Interviewer: The target is a DUF7041 domain-containing protein from Bilateria, with this sequence: MHAVALKLPEFWQEHAAVWFAQAEAQFALRGITQEDTKYFYVVAALNSSTASRVLSLLQDPPEDDKYLALKQLLLETFELSEPERARKLLTLPGWGILNRRS

The starting binder is a nanobody, numbered sequentially along its chain: QVQLQESGGGLVQAGDSLRLSCAASGRSFRLYAMGWFRQAPGKEREFVAASTKKTYYADSVKGRFTISRNNAKNTVYLQMNSLKPEDTAVYYCVARNLYEGSGEFTEADVDYWGQGTQVTVSS

In silico complex, binder last:
């Protein structure tokens, strides 16, 4: 069995969507398709700050779709949609850390 | 992005049963915690039930209501038995990321709301 030599750059909290686009290009170049394999590459790219934000998933990952679950959680945790970004820039007080939408 | 569509509301008699359905559109339904809130006339919205990795119920509905889900059909259900006039409300399907928050939703924890379906229980 030949191991694929890939190391992703550390996860970019401020550019999560771009980071995933680049990670997925690397997976495609190397023929990496398995959810568990992609999951572990992403986990290995998280620093302690990022890992702590998604600890609930890391401690009890789903049986299936581990990569999809982690990707979705990371994007929701760190990426603002364009409407949410615009709204946040226009509002000053009252920004809630735990609520991303209403 | 998830869109939620409730159905199954209506007028029933006290003691009757009713089953609400909520169809979810969007990707990765199985990765959402799903739930139900309700709002009676003149009152604030209140938590009813949640389906996360476990099920959770407000005390007022325990033993009478059952939440369930079918991930293959992207649907969550609320089976309401032994209905009382005080169960009269608009019922909202709700969703948030499965790995965020606690089992019981607060209104602030909800990421997505349905439009609501009316349940009226007459005596």
């Amino acid at each position: 069995m030949h191991a694929v030599a890939l190391k992703l750059p550390e996860f970019w909290q401020e550019h999560a969507a771009v980071w995933f686009a680049q990670a997925e290009a690397q997976f495609a170049l190397r023929g990496i398709t398995q959810e568990d394999t992609k999951y572990f590459y992403v986990v290995a790219a998280l620093n302690s700050s990022t890992a702590s934000r998604v600890l609930s998933l890391l401690q009890d990952p789903p049986e299936d779709d581990k990569y999809l679950a982690l990707k979705q959680l990371l994007l929701e945790t760190f990426e603002l949609s364009e409407p949410e970004r615009a709204r946040k820039l226009l509002t000053l007080p009252g920004w809630g850390i735990l609520n991303r939408r209403s | 992005q998830v869109q939620l569509q409730e159905s199954g509301g209506g007028l029933v008699q006290a003691g009757d049963s009713l089953r609400l359905s909520c169809a979810a559109s969007g990707r990765s339904f199985r990765l959402y915690a799903m739930g139900w809130f309700r709002q009676a006339p003149g009152k604030e919205r209140e938590f009813v039930a949640a389906s996360t990795k476990k099920t959770y119920y407000a005390d007022s509905v325990k033993g009478r209501f059952t939440i369930s889900r079918n991930n293959a059909k992207n649907t969550v259900y609320l089976q309401m038995n032994s209905l009382k006039p005080e169960d009269t409300a608009v019922y909202y399907c709700v969703a948030r990321n499965l790995y965020e928050g606690s089992g019981e939703f607060t209104e602030a924890d909800v990421d997505y709301w349905g439009q609501g379906t009316q349940v009226t229980v007459s005596s």

Designer: Every structure and every effect on binding here is a computational prediction, not a measurement.

Interviewer: What does Y99Q, in the binder's CDR3, do?

Designer: It is predicted to weaken binding. Y99 lies against the target's L57, P62 and L73, and its backbone hydrogen-bonds to the target's S56. With glutamine, the binder cannot be placed reliably. A smaller, polar side chain is probably a poor cover for that hydrophobic patch.

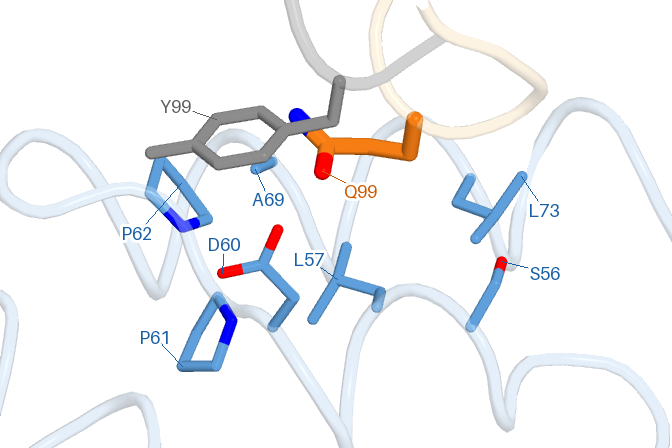
Binder replacement Y99Q near target S56, L57, P62 and L73, with the old side chain gray, the new one orange and target residues blue. In every panel, a dashed line is a polar contact in that particular model; the text counts only contacts that most of the models share.

Interviewer: And A108E, in the same loop?

Designer: That is predicted to be harmless, but brings no gain. Neither alanine nor glutamate makes lasting contact with the target, so the added charge seems to matter little. The parent sequence, the best design so far, stays unchanged.

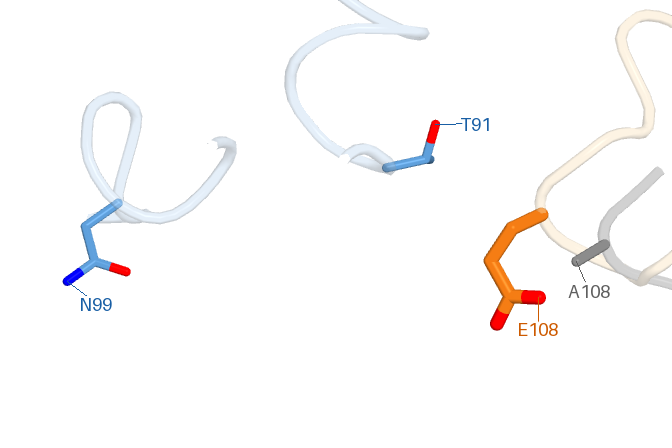
Binder replacement A108E with target T91 and N99.

Interviewer: How does Y32D in CDR1 fare?

Designer: This mutant ranks lower. Y32 only grazes the target's Q72 and E76, yet with aspartate the predicted complex becomes uncertain. Losing the ring and putting a negative charge near E76 could both contribute.

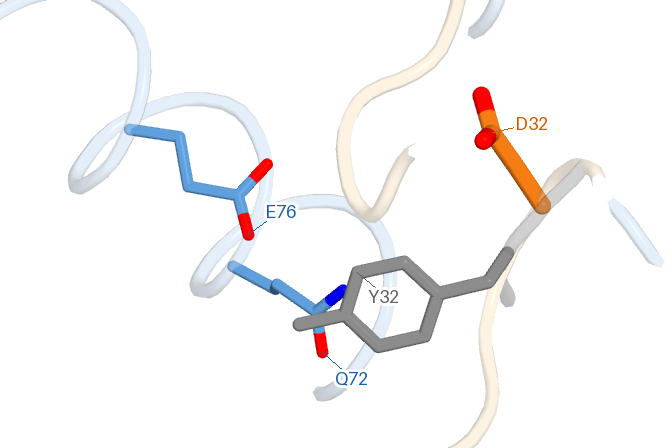
Binder replacement Y32D, laid onto the parent's pose, with target Q72 and E76.

Interviewer: What about R30N, also in CDR1?

Designer: It ranks about level with the parent and is not kept. R30 forms a salt bridge with the target's D65, whereas asparagine just brushes D64 and D65. The binder repositions, and its D111 pairs with the target's K88. Either the original bridge is dispensable or the new one compensates.

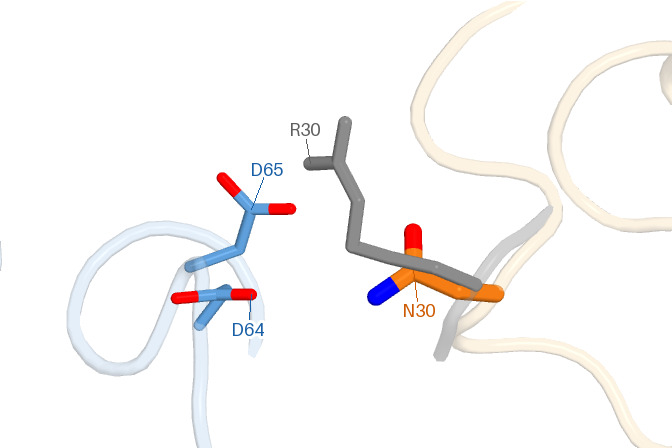
Binder replacement R30N with target D64 and D65.

Interviewer: What happens with E100M in CDR3?

Designer: The modelled interaction gets stronger. E100 touches the target's L73 but holds its negative charge close to the target's E76. Methionine rests against both residues, so it plausibly removes a repulsion while adding nonpolar contact. This mutant becomes the parent sequence.

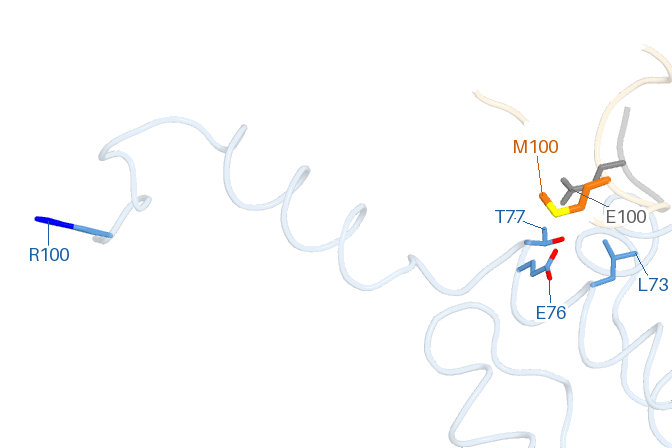
Binder replacement E100M with target L73, E76, T77 and R100.

Interviewer: And L31I together with Y99R?

Designer: The pair is predicted to be very harmful. In the parent, L31 in CDR1 sits against the target's P62, L68 and A69. Y99 contacts the target's S56, L57 and L73, with hydrogen bonds to S56 and the D60 backbone. The mutant has no dependable binding position. A charge among those leucines is a plausible cause, but the effects of the replacements cannot be separated.

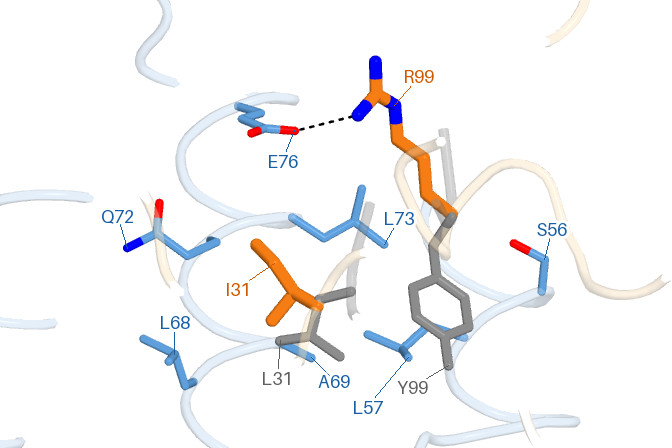
Binder replacements L31I and Y99R with target S56, L57, L68, A69, Q72, L73 and E76.

Interviewer: What does L31Q do alone?

Designer: It ranks lower. Leucine offers a nonpolar partner to the target's P62, L68 and A69, and with glutamine the binder's placement becomes doubtful. A polar amide presumably suits that greasy surface less well.

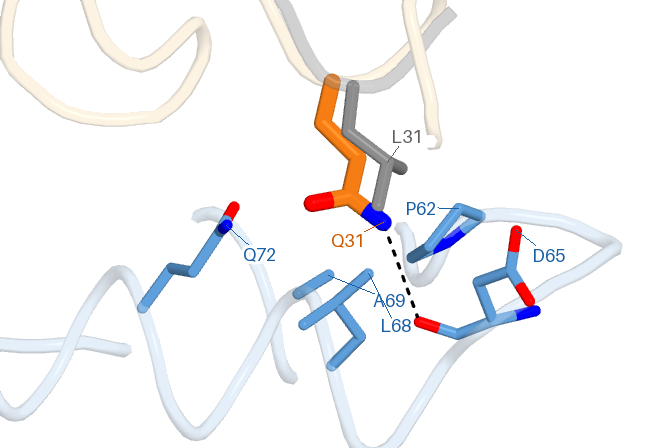
Binder replacement L31Q with target P62, D65, L68, A69 and Q72.

Interviewer: How about N97R in CDR3?

Designer: Predicted binding weakens. N97 hydrogen-bonds to the target's E76. Arginine could in principle form a salt bridge there, but no convincing complex emerges. It may simply be too long for the space.

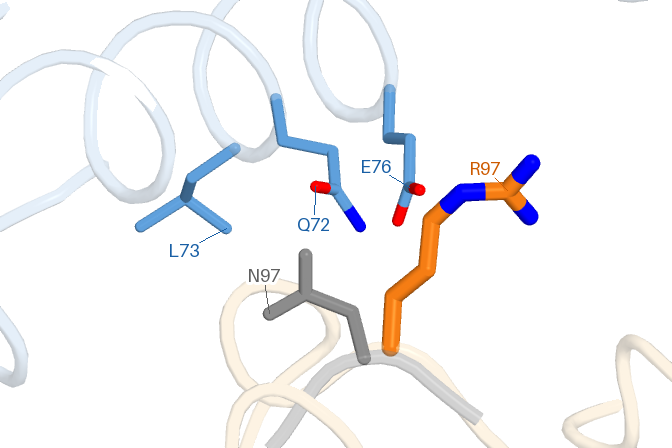
Binder replacement N97R, laid onto the parent's pose, with target Q72, L73 and E76.

Interviewer: What comes of Y99F?

Designer: The modelled interaction gets weaker. Phenylalanine keeps the backbone bond to the target's S56 and contacts L57, P62 and L73, but the binder moves and the hydrogen bond to the target's D60 backbone disappears. The ring seems enough to hold the patch, with tyrosine's hydroxyl adding something further.

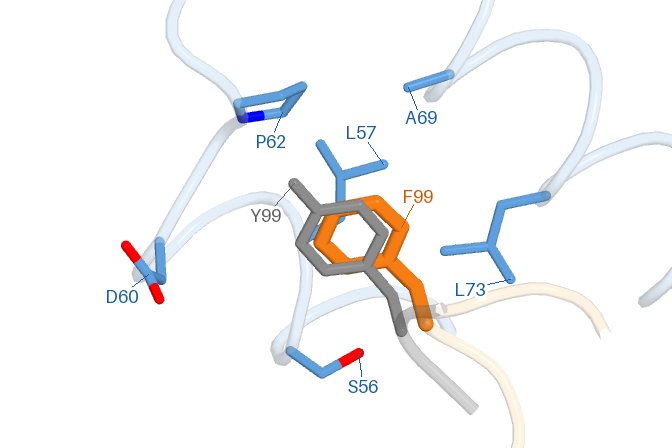
Binder replacement Y99F, with the old binder laid onto the new pose, near target S56, L57, D60, P62 and L73.

Interviewer: And Y99K?

Designer: That mutant ranks far lower. Tyrosine's hydrogen bonds and its contacts with the target's L57 and L73 give way to an unreliable prediction. Of the residues tried here, only the aromatic ones give a credible complex, suggesting that this patch needs a broad ring rather than a flexible chain with a polar tip.

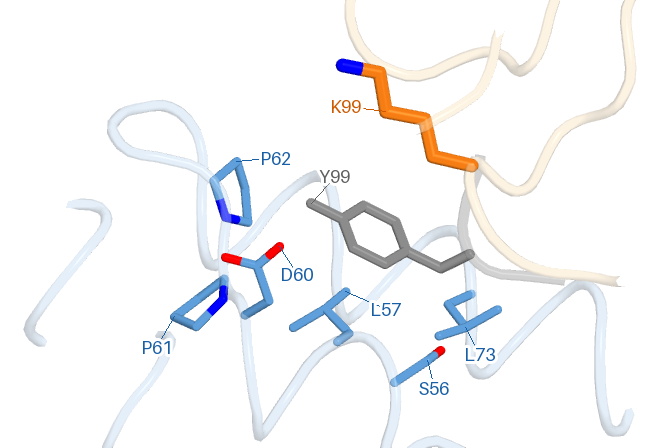
Binder replacement Y99K, laid onto the parent's pose, with target S56, L57, D60, P62 and L73.

Interviewer: What does D111L in CDR3 do?

Designer: It is predicted to strengthen binding and joins the parent sequence. D111 is another negative charge close to the target's E76, while leucine nestles against that residue. The binder resettles, with its Y32 touching and hydrogen-bonding to E76 and its N97 reaching the target's L73. Binder L31 loses the target's P62, and Y99 loses its bond to D60. Relieving the repulsion and fitting more closely around E76 apparently outweigh those losses.

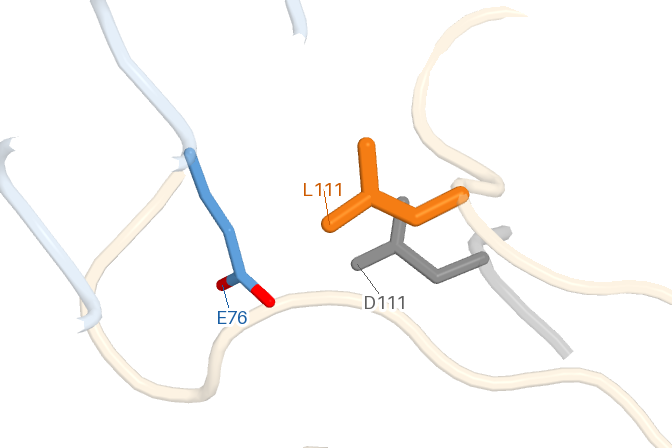
Binder replacement D111L with target E76.

Interviewer: And V110A, next door?

Designer: The ranking is essentially unchanged, so the parent stays. The binder's position changes, but neither valine nor alanine consistently touches the target.

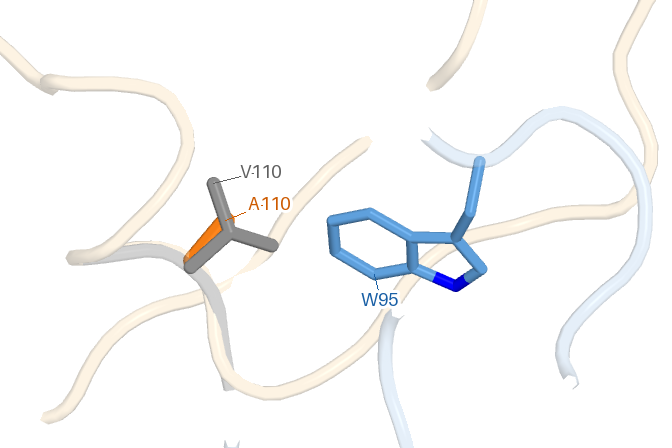
Binder replacement V110A, with the old binder laid onto the new pose, near target W95.

Interviewer: How does L111V compare?

Designer: It ranks below the parent. Valine loses leucine's contact with the target's E76, and the binder shifts: Y32 lets go of E76 and N97 leaves the target's L73. Binder L31 regains the target's P62, Y99 regains its D60 bond and N97 leans on E76, but that is evidently not enough. Since valine is uncharged too, leucine's reach probably matters as well as its lack of charge.

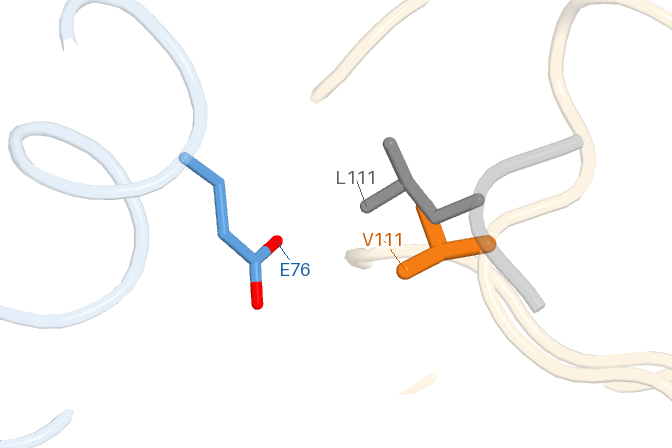
Binder replacement L111V with target E76.

Interviewer: What about N97W?

Designer: It is predicted to weaken binding sharply. Asparagine touches the target's L73 and hydrogen-bonds to E76, whereas tryptophan leaves the binder without a trustworthy placement. Together with the arginine result, this suggests a tight space that suits a small polar residue.

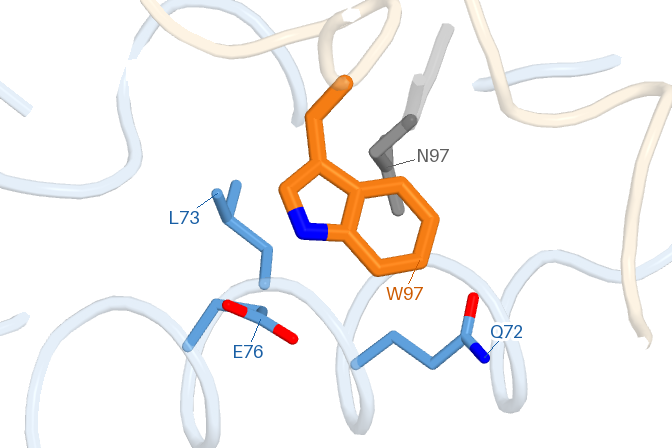
Binder replacement N97W with target Q72, L73 and E76.

Interviewer: And Y112I, at the end of CDR3?

Designer: That is predicted to be harmful. Y112 hydrogen-bonds to the target's E76, which isoleucine's side chain cannot do, and the position loses its hold on the target. As the binder moves, N97 trades contact with the target's L73 for E76, and Y32 loses its grip on E76. The residues around this glutamate appear to support one another.

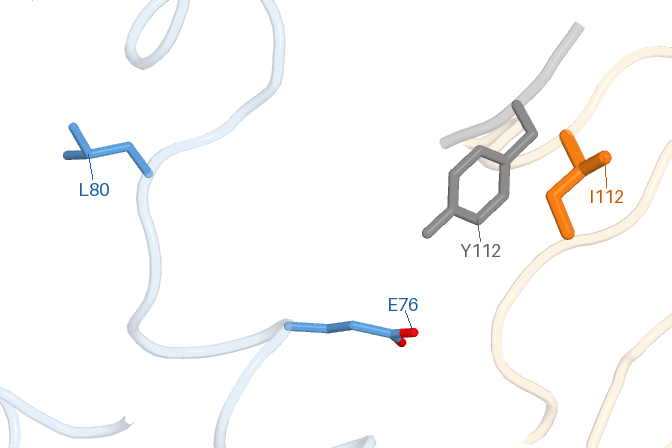
Binder replacement Y112I with target E76 and L80.

Interviewer: What is the effect of F105I in CDR3?

Designer: This mutant ranks higher and becomes the parent sequence. Neither side chain has a persistent contact with the target, though the binder's M100 now reaches the target's T77. An indirect effect on loop shape is possible, but the contacts do not settle it.

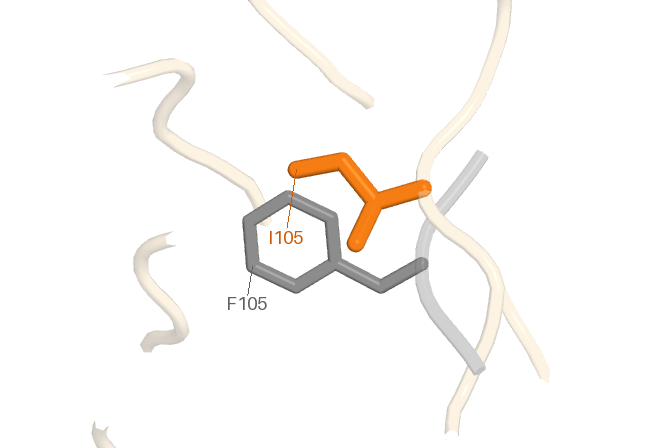
Binder replacement F105I, with no target residue close enough to draw.

Interviewer: And M100K?

Designer: The modelled interaction weakens. Methionine lies along the target's E76 and T77, while lysine contacts L73 instead and forms no salt bridge with E76. The binder's Y32 and Y112 also lose their hydrogen bonds to that glutamate. With methionine ahead of both glutamate and lysine, the position seems to prefer a nonpolar chain to either charge.

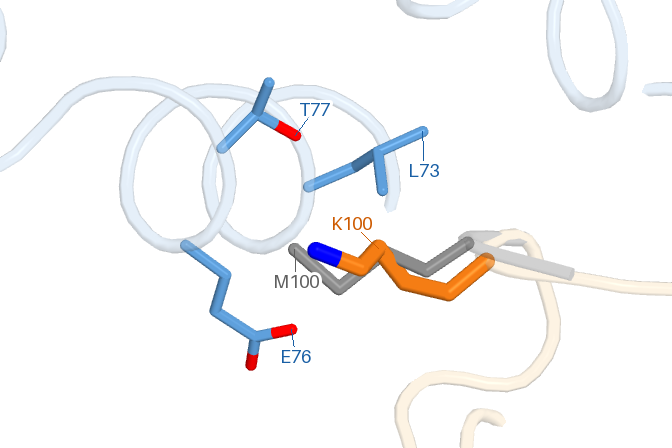
Binder replacement M100K with target L73, E76 and T77.

Interviewer: What do L98I and V110A do together in CDR3?

Designer: They are predicted to be helpful, and both are kept. Neither position steadily touches the target, before or after. Elsewhere, the binder's Y99 recovers its hydrogen bond to the target's D60 backbone, while K53 in CDR2 loses its salt bridge with D60. The loop may sit a little differently. V110A alone is neutral in an earlier parent, but L98I is never tested alone, so the credit belongs to the pair.

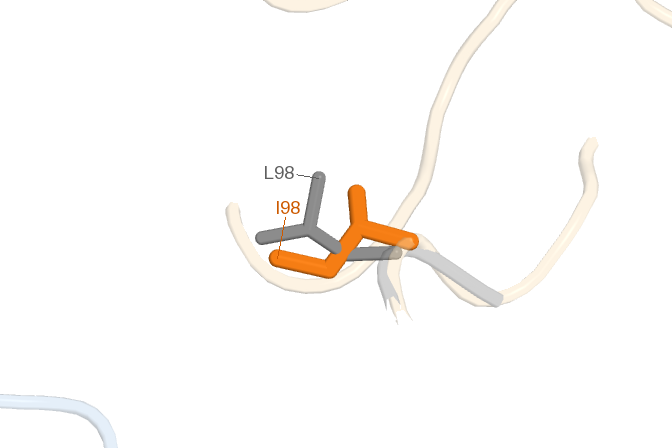
Binder replacement L98I, with no target residue close enough to draw.

Interviewer: Which design is best overall?

Designer: That last mutant, carrying L98I, E100M, F105I, V110A and D111L. It ranks far higher than the starting nanobody, and its interface is predicted with confidence. Its sequence is: QVQLQESGGGLVQAGDSLRLSCAASGRSFRLYAMGWFRQAPGKEREFVAASTKKTYYADSVKGRFTISRNNAKNTVYLQMNSLKPEDTAVYYCVARNIYMGSGEITEADALYWGQGTQVTVSS

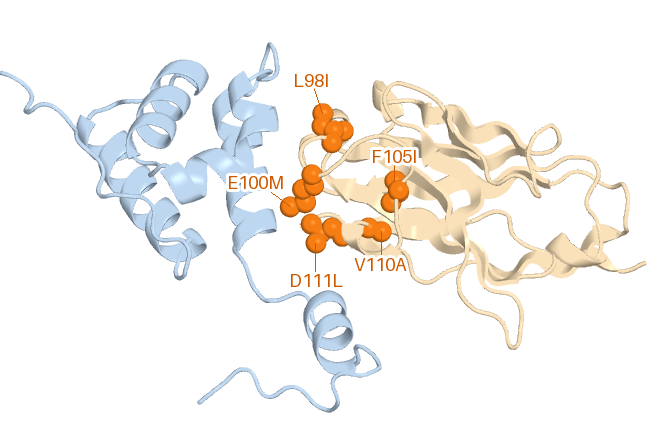
The final complex, with the target pale blue, the binder pale orange and side chains that differ from the start as orange spheres.

Interviewer: So what does this target want from a binder?

Designer: The predictions favor uncharged side chains gathered around the target's helical E76. The binder's Y32, N97 and Y112 supply hydrogen bonds to it, and position 97 does best staying small. Nonpolar residues with enough reach, M100 and L111, lie against it, with M100 also covering the target's L73 and T77.

On the neighboring hydrophobic surface, they favor tyrosine at binder position 99, which covers the target's L57 and L73 and bonds to S56 and the D60 backbone. Leucine at binder position 31 suits the area around the target's A69. The outlying salt bridges from binder R30 and K53 look expendable, while CDR3 residues that do not touch the target can still affect the ranking.

The predictions argue against acidic residues near the target's E76, and also against answering its charge with arginine at binder position 97 or lysine at 100. They likewise disfavor bulk at 97, glutamine at 31, a shorter side chain at 111, and giving up the tyrosines at 32, 99 and 112.